# Reading the interface between a nanobody and an Aha1-like domain

The target was the Activator of Hsp90 ATPase homologue 1/2-like C-terminal domain-containing protein from Flavobacteriales.

Target sequence: MMLKRINNNSIMKESFEIKETFNAKPSEIYKAWLNSEKHAKMVDGEAECSSEEGASFTIWDGYIKGKNISLKPNEEIIQSWRTSEFNENDDDSKVIIRLKEVNDSTELTLIHSNIPEGQTQYKKGWEDHYFAPMREYFKK

Starting nanobody, numbered sequentially along its chain: EVQLVESGGGLVQAGGSLRLFCAASGFTLRLFALAWLRQAPGKRREWVALINSKGKPYYADSVKDRFTISRDNAKNTVSLQMNSLKPEDTAIYFCARRFQMRPSLWGQGTQVTVSS

Structure prediction before any mutation:
């Protein structure tokens, strides 16, 4: 059991994909995700964000930290991502946000990979603390 | 009825020690991650330490090896032992319960002042 984990740590990492449709255009979601004031309103907490590749971001007083790895305006956001519950030697996880316009709405796909083994709380965390309040934020 | 109450703040000389307590009521502390955060005058609030529901502690780099977070499930409390205090540790210290990722409950804060 121990030897299996040592030999295949990357296979033991957590990952998931979730999707949600929001009543907003891709540009509105993209801008809000990368703007401190708008992001803070969406998640009802502190946010320090920017729309510059390579820039660092923090959410909820630094509980979440990361960097903007790759940005395709209105289409895709790729960020490194970690929480205060990552060990010092854990690599950052990766979050990919893909935005696809569907009529007057946007289908957001969130792919979260390279999460430390056993940290399974984030999928429901995204649903409850991001997607749910974002539905209200973008409600007409 | 669900609340967190911080205590143990005060004035201490640089190099001294102080122990903060966070008492929970109305819920079972054992099931949650708890964090200490602090806010110095004119600065943004920053996290200091976190202890997850399994009892594993995590620390900000600025306090690593000087502060120790621990939990006492029998007393439904979390504590923060702060050693080798510096003037830059002066702040209001807050206890927060986290639910999954988001802070779901905050205490009122306790003042720590470290004199030079």
């Amino acid at each position: 059991m121990m030897l299996k984990r040592i030999n295949n740590n990357s296979i033991m990492k957590e990952s998931f994909e979730i999707k949600e449709t929001f009543n907003a255009k891709p540009s509105e979601i993209y801008k809000a995700w990368l703007n401190s004031e708008k992001h803070a309103k969406m998640v009802d907490g502190e946010a320090e964000c920017s729309s510059e590749e390579g820039a660092s971001f923090t959410i909820w007083d630094g509980y979440i930290k990361g960097k903007n790895i790759s940005l395709k305006p209105n289409e895709e956001i790729i960020q490194s991502w970690r929480t205060s519950e990552f060990n010092e030697n854990d690599d950052d996880s990766k979050v990919i946000i893909r935005l696809k316009e569907v009529n007057d709405s946007t289908e957001l796909t969130l792919i979260h990979s390279n999460i430390p083994e056993g940290q399974t709380q984030y999928k429901k965390g995204w649903e409850d603390h991001y997607f749910a309040p974002m539905r209200e934020y973008f409600k007409k | 009825e669900v609340q967190l109450v911080e205590s143990g703040g005060g004035l201490v000389q640089a190099g001294g020690s102080l122990r903060l307590f966070c008492a929970a009521s109305g819920f079972t502390l054992r099931l949650f991650a708890l964090a200490w955060l602090r806010q110095a005058p004119g600065k943004r609030r920053e996290w200091v330490a976190l202890i997850n529901s399994k009892g594993k502690p995590y620390y900000a780099d600025s306090v690593k090896d000087r502060f120790t977070i621990s939990r006492d499930n029998a007393k439904n409390t979390v504590s923060l032992q702060m050693n080798s205090l510096k003037p830059e540790d002066t702040a209001i210290y807050f206890c927060a319960r986290r639910f999954q990722m988001r802070p779901s409950l905050w205490g009122q804060g306790t003042q720590v002042t470290v004199s030079s």

All structures and binding effects here were computed, and confirming them would take experiments.

## CDR2 and CDR3 beside target Glu85 and His129

The first mutant changed asparagine 52 to phenylalanine in CDR2 and phenylalanine 99 to tyrosine in CDR3. There was reason to expect much weaker binding than with the starting design, which stayed the running best. The original residues had only grazed target Glu85 and His129, respectively. The mutant could not be placed reliably on the target, so contacts could not explain the loss.

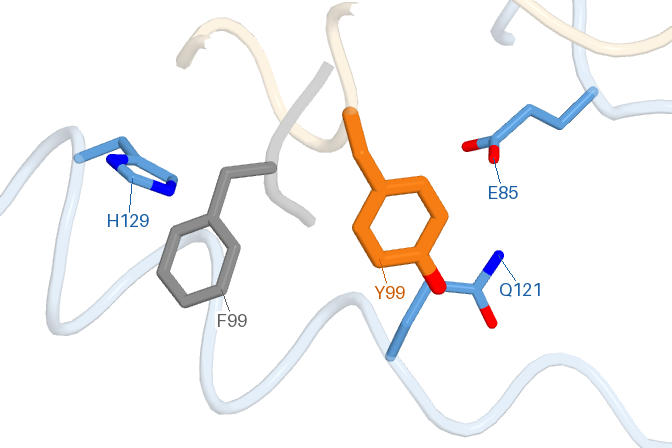
Phenylalanine 99 to tyrosine, with the old side chain gray, the new one orange, and target Glu85, Gln121 and His129 blue. Dashes in these pictures mark polar contacts in a single prediction; the text goes by what most predictions agree on, which may be fewer bonds.

For the mutant combining tyrosine 58 to asparagine in CDR2 with arginine 98 to tyrosine and arginine 102 to lysine in CDR3, predicted affinity improved, making it the running best. Binder Tyr58 had lain against target Ser84, Glu85 and Phe86, hydrogen-bonding to the Glu85 backbone; the smaller asparagine bonded to the backbones of Ser84 and Phe86 instead. Binder Tyr98 still met target Tyr63, now as an aromatic partner. Binder Lys102 stayed against target Trp60 and His129 but lacked arginine's bond to the Asp44 backbone, and binder Gln100 lost its bond to His129. No single change could be credited.

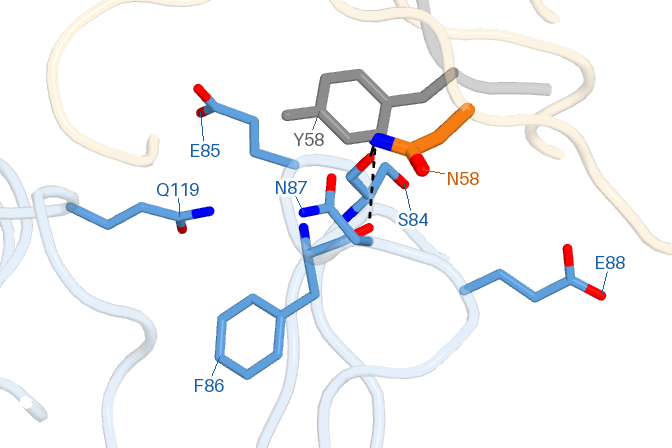
Tyrosine 58 to asparagine, beside the target stretch from Ser84 to Glu88.

The mutant with phenylalanine 99 to aspartate and serine 104 to aspartate, both in CDR3, was predicted to bind more avidly than the running best, and replaced it. Where phenylalanine had only brushed target His129, binder Asp99 made a backbone hydrogen bond to it. Position 104 had no lasting target contact before or after. Nearby, binder Gln100 reached target Gln121, and binder Lys102 formed a salt bridge with target Asp44. The benefit may therefore have come from how the whole loop settled.

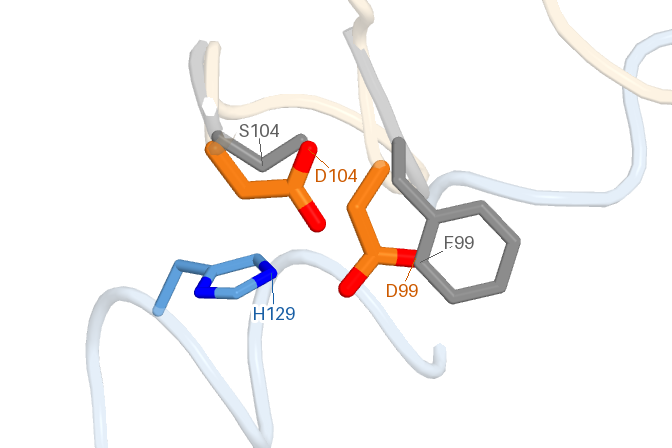
Phenylalanine 99 to aspartate and serine 104 to aspartate, with target His129.

## CDR3 against target Gln121 and Lys124

Within the binder, changing asparagine 58 to leucine, glutamine 100 to leucine and proline 103 to serine decreased predicted affinity. Binder Leu58 touched target Ser84, but its hydrocarbon side chain could not replace asparagine's hydrogen bond. Binder Leu100 kept glutamine's contacts with target Gln121 and Lys124, while serine lost proline's contact with target Trp60. Either loss could have contributed, and the changes were dropped.

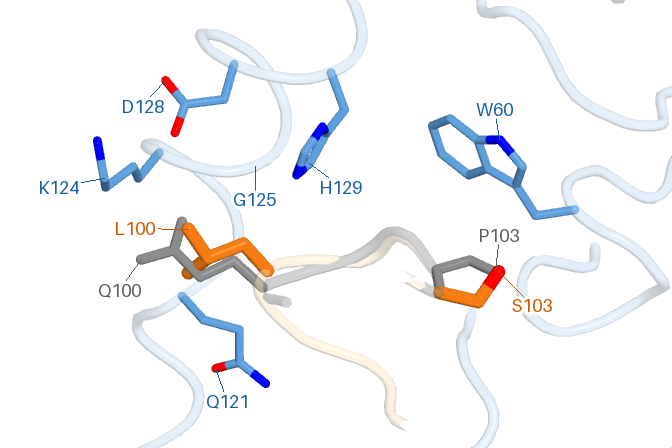
Glutamine 100 to leucine and proline 103 to serine, with target Trp60, Gln121 and Lys124.

With leucine 50 changed to histidine in CDR2 and glutamine 100 to arginine, the binder was expected to bind less strongly than the running best. Binder His50 met the same target residues as leucine (Tyr63, Ser84 and Glu85), though with a more polar side chain. Binder Arg100 gained a salt bridge to target Asp128 but brought positive charge close to target Lys124. That repulsion, or the histidine, may have outweighed the new bridge.

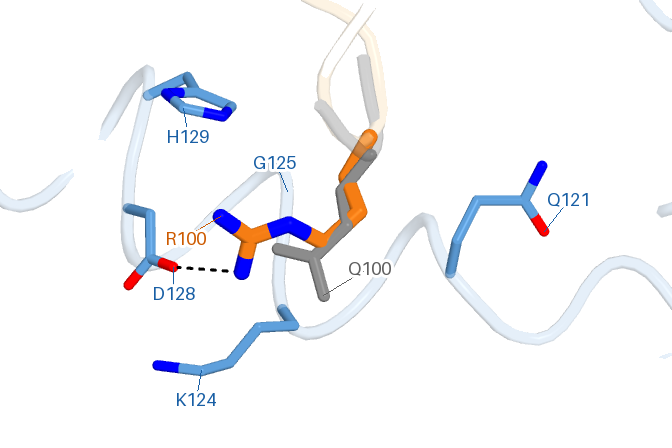
Glutamine 100 to arginine, with target Gln121, Lys124 and Asp128.

## CDR3 on the aromatic surface around target Trp60

After tyrosine 98 to glutamate and lysine 102 to tyrosine, modelled binding was greatly reduced. Binder Glu98 still touched target Tyr63, and binder Tyr102 still rested on target Trp60 and His129, but the salt bridge to target Asp44 was gone. Both changes also shifted the loop toward negative charge, plausibly a poor match for a site rich in acidic residues.

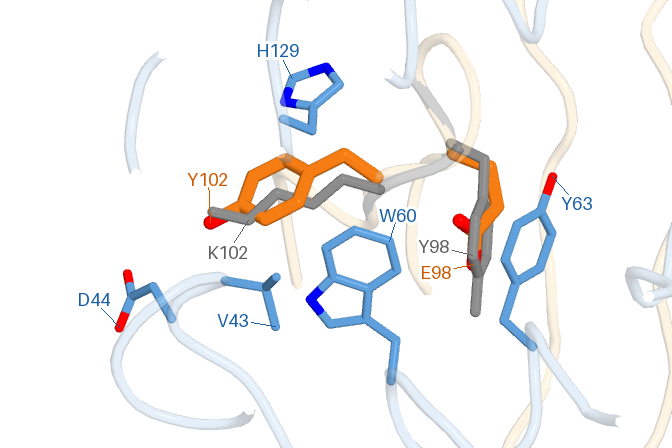
Lysine 102 to tyrosine and tyrosine 98 to glutamate, with target Asp44, Trp60, Tyr63 and His129.

Alanine 33 to lysine in CDR1, together with lysine 102 to leucine, gave reason to expect far weaker binding. No dependable bound arrangement emerged. Leucine could not have kept the salt bridge to target Asp44, and a long lysine may not have fitted where alanine had just reached target Glu85.

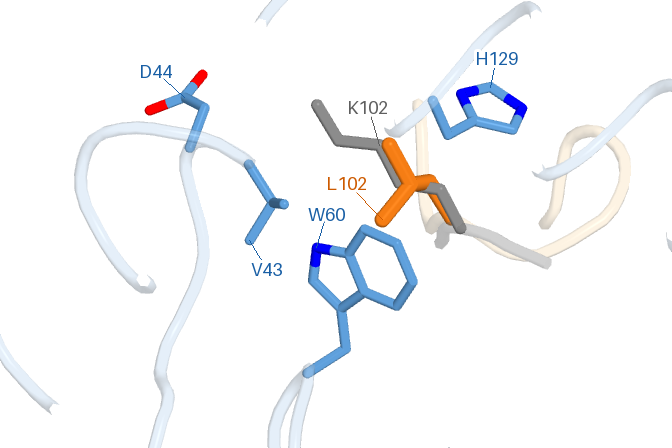
Lysine 102 to leucine, with target Val43, Asp44, Trp60 and His129.

For the mutant with asparagine 58 to aspartate, tyrosine 98 to isoleucine and lysine 102 to valine, computed affinity declined steeply. Binder Ile98 and Val102 preserved the packing on target Tyr63, Trp60 and His129. However, the bridge to target Asp44 disappeared, as did the hydrogen bonds from position 58 to target Ser84 and from position 99 to target His129. New bonds from binder Gln100 to target Asp128 and His129 apparently did not compensate.

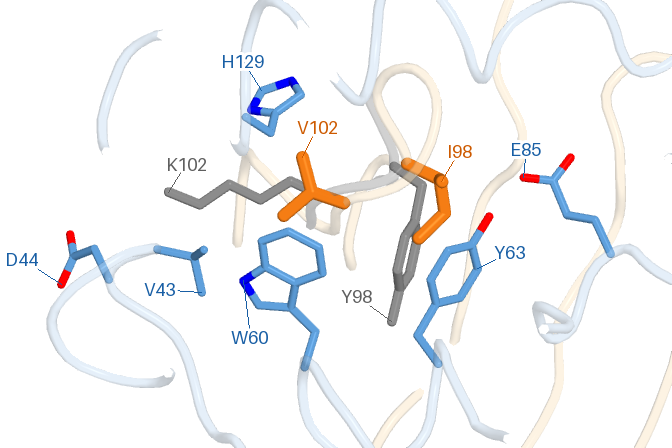
Lysine 102 to valine and tyrosine 98 to isoleucine, with target Asp44, Trp60, Tyr63 and His129.

The mutant with methionine 101 to tyrosine and proline 103 to tyrosine was predicted to bind far less avidly than the running best. Binder Met101 had nestled among target Trp60, Ile64, Trp81, Tyr122, Gly125, Trp126 and Tyr130, while binder Pro103 lay on Trp60. The mutant's placement was uncertain. A flexible methionine can adapt to an aromatic pocket, whereas rigid tyrosine rings may have been too bulky at either position.

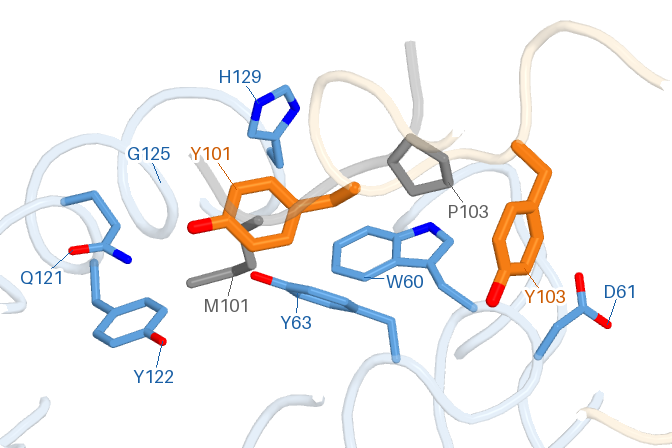
Methionine 101 to tyrosine and proline 103 to tyrosine, with target Trp60, Tyr122 and Gly125.

Changing leucine 50 to phenylalanine and lysine 102 to glutamine sharply decreased the binder's predicted affinity. Binder Phe50 kept leucine's neighbours. Binder Gln102 kept lysine's packing and hydrogen-bonded to target His129 and the Val43 backbone, but made no salt bridge. The lost charge or the extra bulk at position 50 could have been responsible.

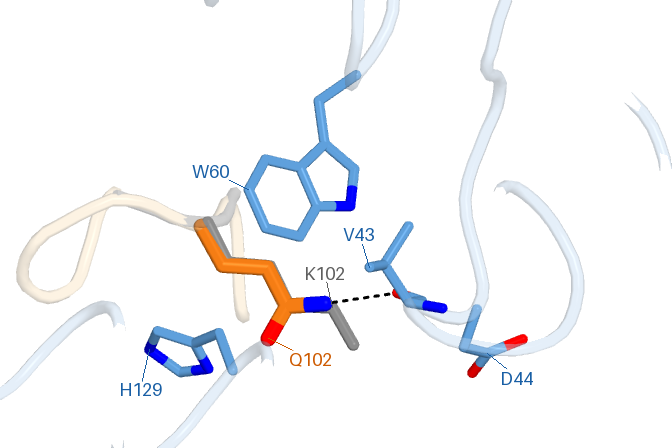
Lysine 102 to glutamine, with target Val43, Asp44, Trp60 and His129.

## The loops facing target Gln121, Tyr63 and Glu85

With leucine 29 changed to valine in CDR1 and glutamine 100 to alanine, the binder was expected to bind more strongly, and it became the running best. Neither residue at position 29 engaged the target consistently. Binder Ala100 still touched target Gln121 but no longer reached Lys124. A long side chain thus seemed unnecessary there, although the contacts did not explain the gain.

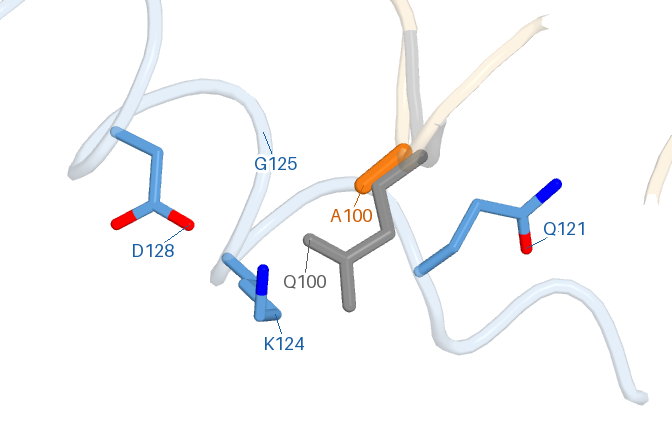
Glutamine 100 to alanine, with target Gln121, Lys124, Gly125 and Asp128.

After leucine 50 to histidine, aspartate 99 to asparagine and proline 103 to phenylalanine, predicted binding was much reduced. The original residues had contacted target Tyr63, Ser84, Glu85, His129 and Trp60, but the mutant yielded no trustworthy complex for comparison. Histidine at 50 and an aromatic ring at 103 had each appeared in an earlier setback, which cast suspicion on both without isolating either.

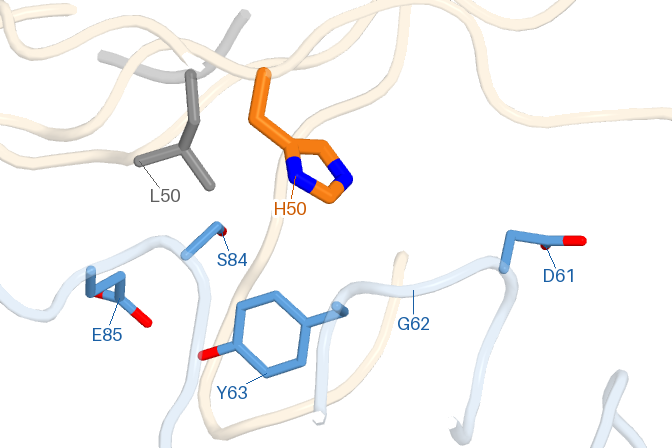
Leucine 50 to histidine, with target Tyr63, Ser84 and Glu85.

Asparagine 52 to histidine with alanine 100 to tyrosine gave reason to expect much weaker binding. Yet binder His52 packed against and hydrogen-bonded to target Glu85, which asparagine had scarcely reached, and binder Tyr100 touched target Lys124 as well as Gln121. These contacts left the decline unexplained, a reminder that added contacts need not improve a design.

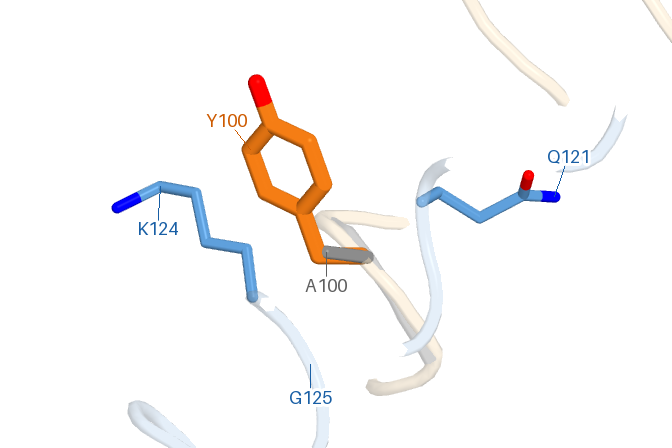
Alanine 100 to tyrosine, with target Gln121, Lys124 and Gly125.

For the mutant with asparagine 52 to aspartate, tyrosine 98 to leucine and proline 103 to glutamate, modelled affinity fell a long way, and no clear binding position was found. Judging from the old contacts, aspartate could have repelled target Glu85, leucine removed the aromatic partner of target Tyr63, and glutamate put a charge where proline had covered target Trp60.

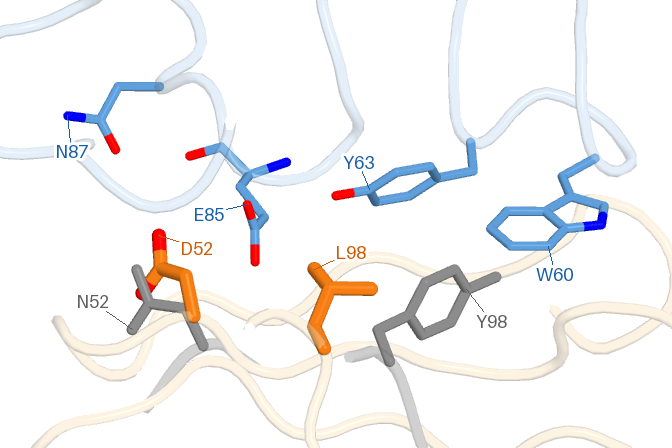
Tyrosine 98 to leucine and asparagine 52 to aspartate, with target Trp60, Tyr63, Glu85 and Asn87.

## Binder position 58 and the backbone of target Ser84

The mutant with asparagine 58 to aspartate and aspartate 99 to serine was predicted to bind much less avidly than the running best. Binder Asp58 lost the bond to the target Ser84 backbone, perhaps because a carboxylate, unlike an amide, cannot donate a hydrogen bond. Binder Ser99 only skimmed target His129, without the earlier backbone bond, and the salt bridge between binder Lys64 and target Glu88 also disappeared.

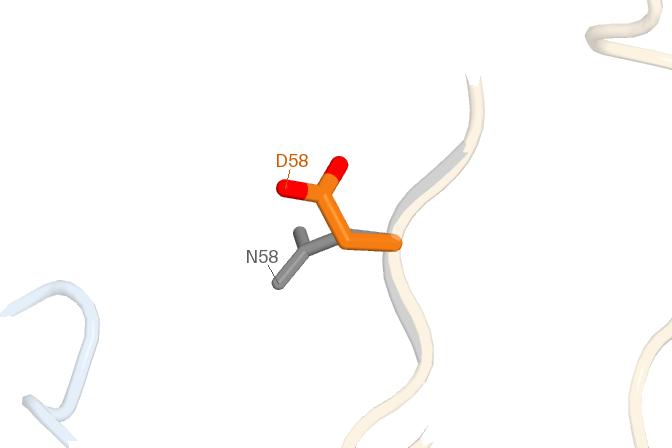
Asparagine 58 to aspartate, with the old binder laid onto the new pose and no target residues drawn.

Changing asparagine 58 to lysine, aspartate 99 to isoleucine and methionine 101 to asparagine greatly decreased computed affinity. The complex was too uncertain to inspect. The changes put the hydrogen bonds to target Ser84 and His129 at risk, and a short, polar asparagine probably filled the target's aromatic pocket poorly.

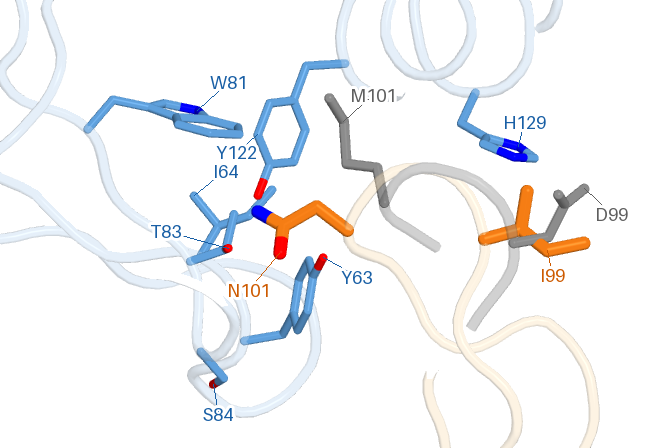
Methionine 101 to asparagine and aspartate 99 to isoleucine, with the mutant laid onto the earlier design's pose beside target Ile64, Trp81, Tyr122 and His129.

## The whole interface

The best design overall carried Val29, Asn58, Tyr98, Asp99, Ala100, Lys102 and Asp104. It was predicted to bind far better than the starting nanobody, with moderate confidence in its modelled interface.

Final sequence: EVQLVESGGGLVQAGGSLRLFCAASGFTVRLFALAWLRQAPGKRREWVALINSKGKPNYADSVKDRFTISRDNAKNTVSLQMNSLKPEDTAIYFCARYDAMKPDLWGQGTQVTVSS

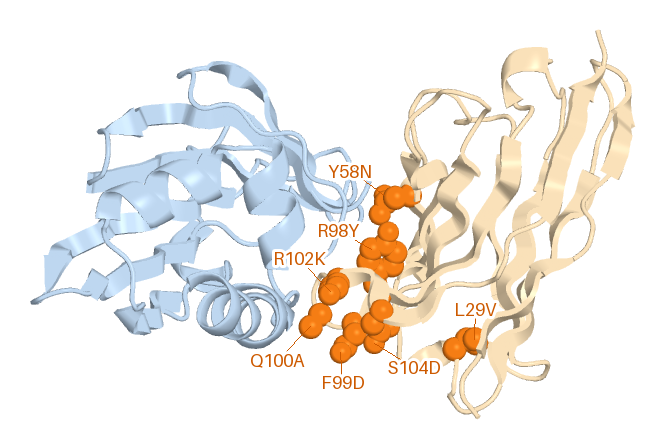
The final complex, with the target pale blue, the binder pale orange, and side chains that differ from the start as orange spheres.

The predictions favored a CDR3 with flexible, hydrophobic Met101 in the target's aromatic pocket, compact Pro103 on target Trp60 and aromatic Tyr98 against target Tyr63. They also favored Asp99, with its backbone bond to target His129, and a small residue at 100. Position 102 appeared to need a long, positive side chain across target Trp60 and His129. Every mutant that removed this charge fared far worse, although each carried other changes, and in the final model the lysine bonded to the target Val43 backbone instead of bridging to Asp44.

In CDR2, the predictions favored a medium-sized hydrophobic leucine at 50 and a neutral amide at 58 for bonding to the target Ser84 backbone. The framework contacts were never varied: binder Leu37, Arg45 and Trp47 held target Asp61, binder Arg44 paired with target Glu46 and Glu48, and binder Lys64 paired with target Glu88.

The predictions disfavored replacing binder Met101 or Pro103, neutralizing 102, putting rings at 50 or 52, and putting acids at 52, 58 or 98. Because all changes came in groups, each of these preferences remained an inference.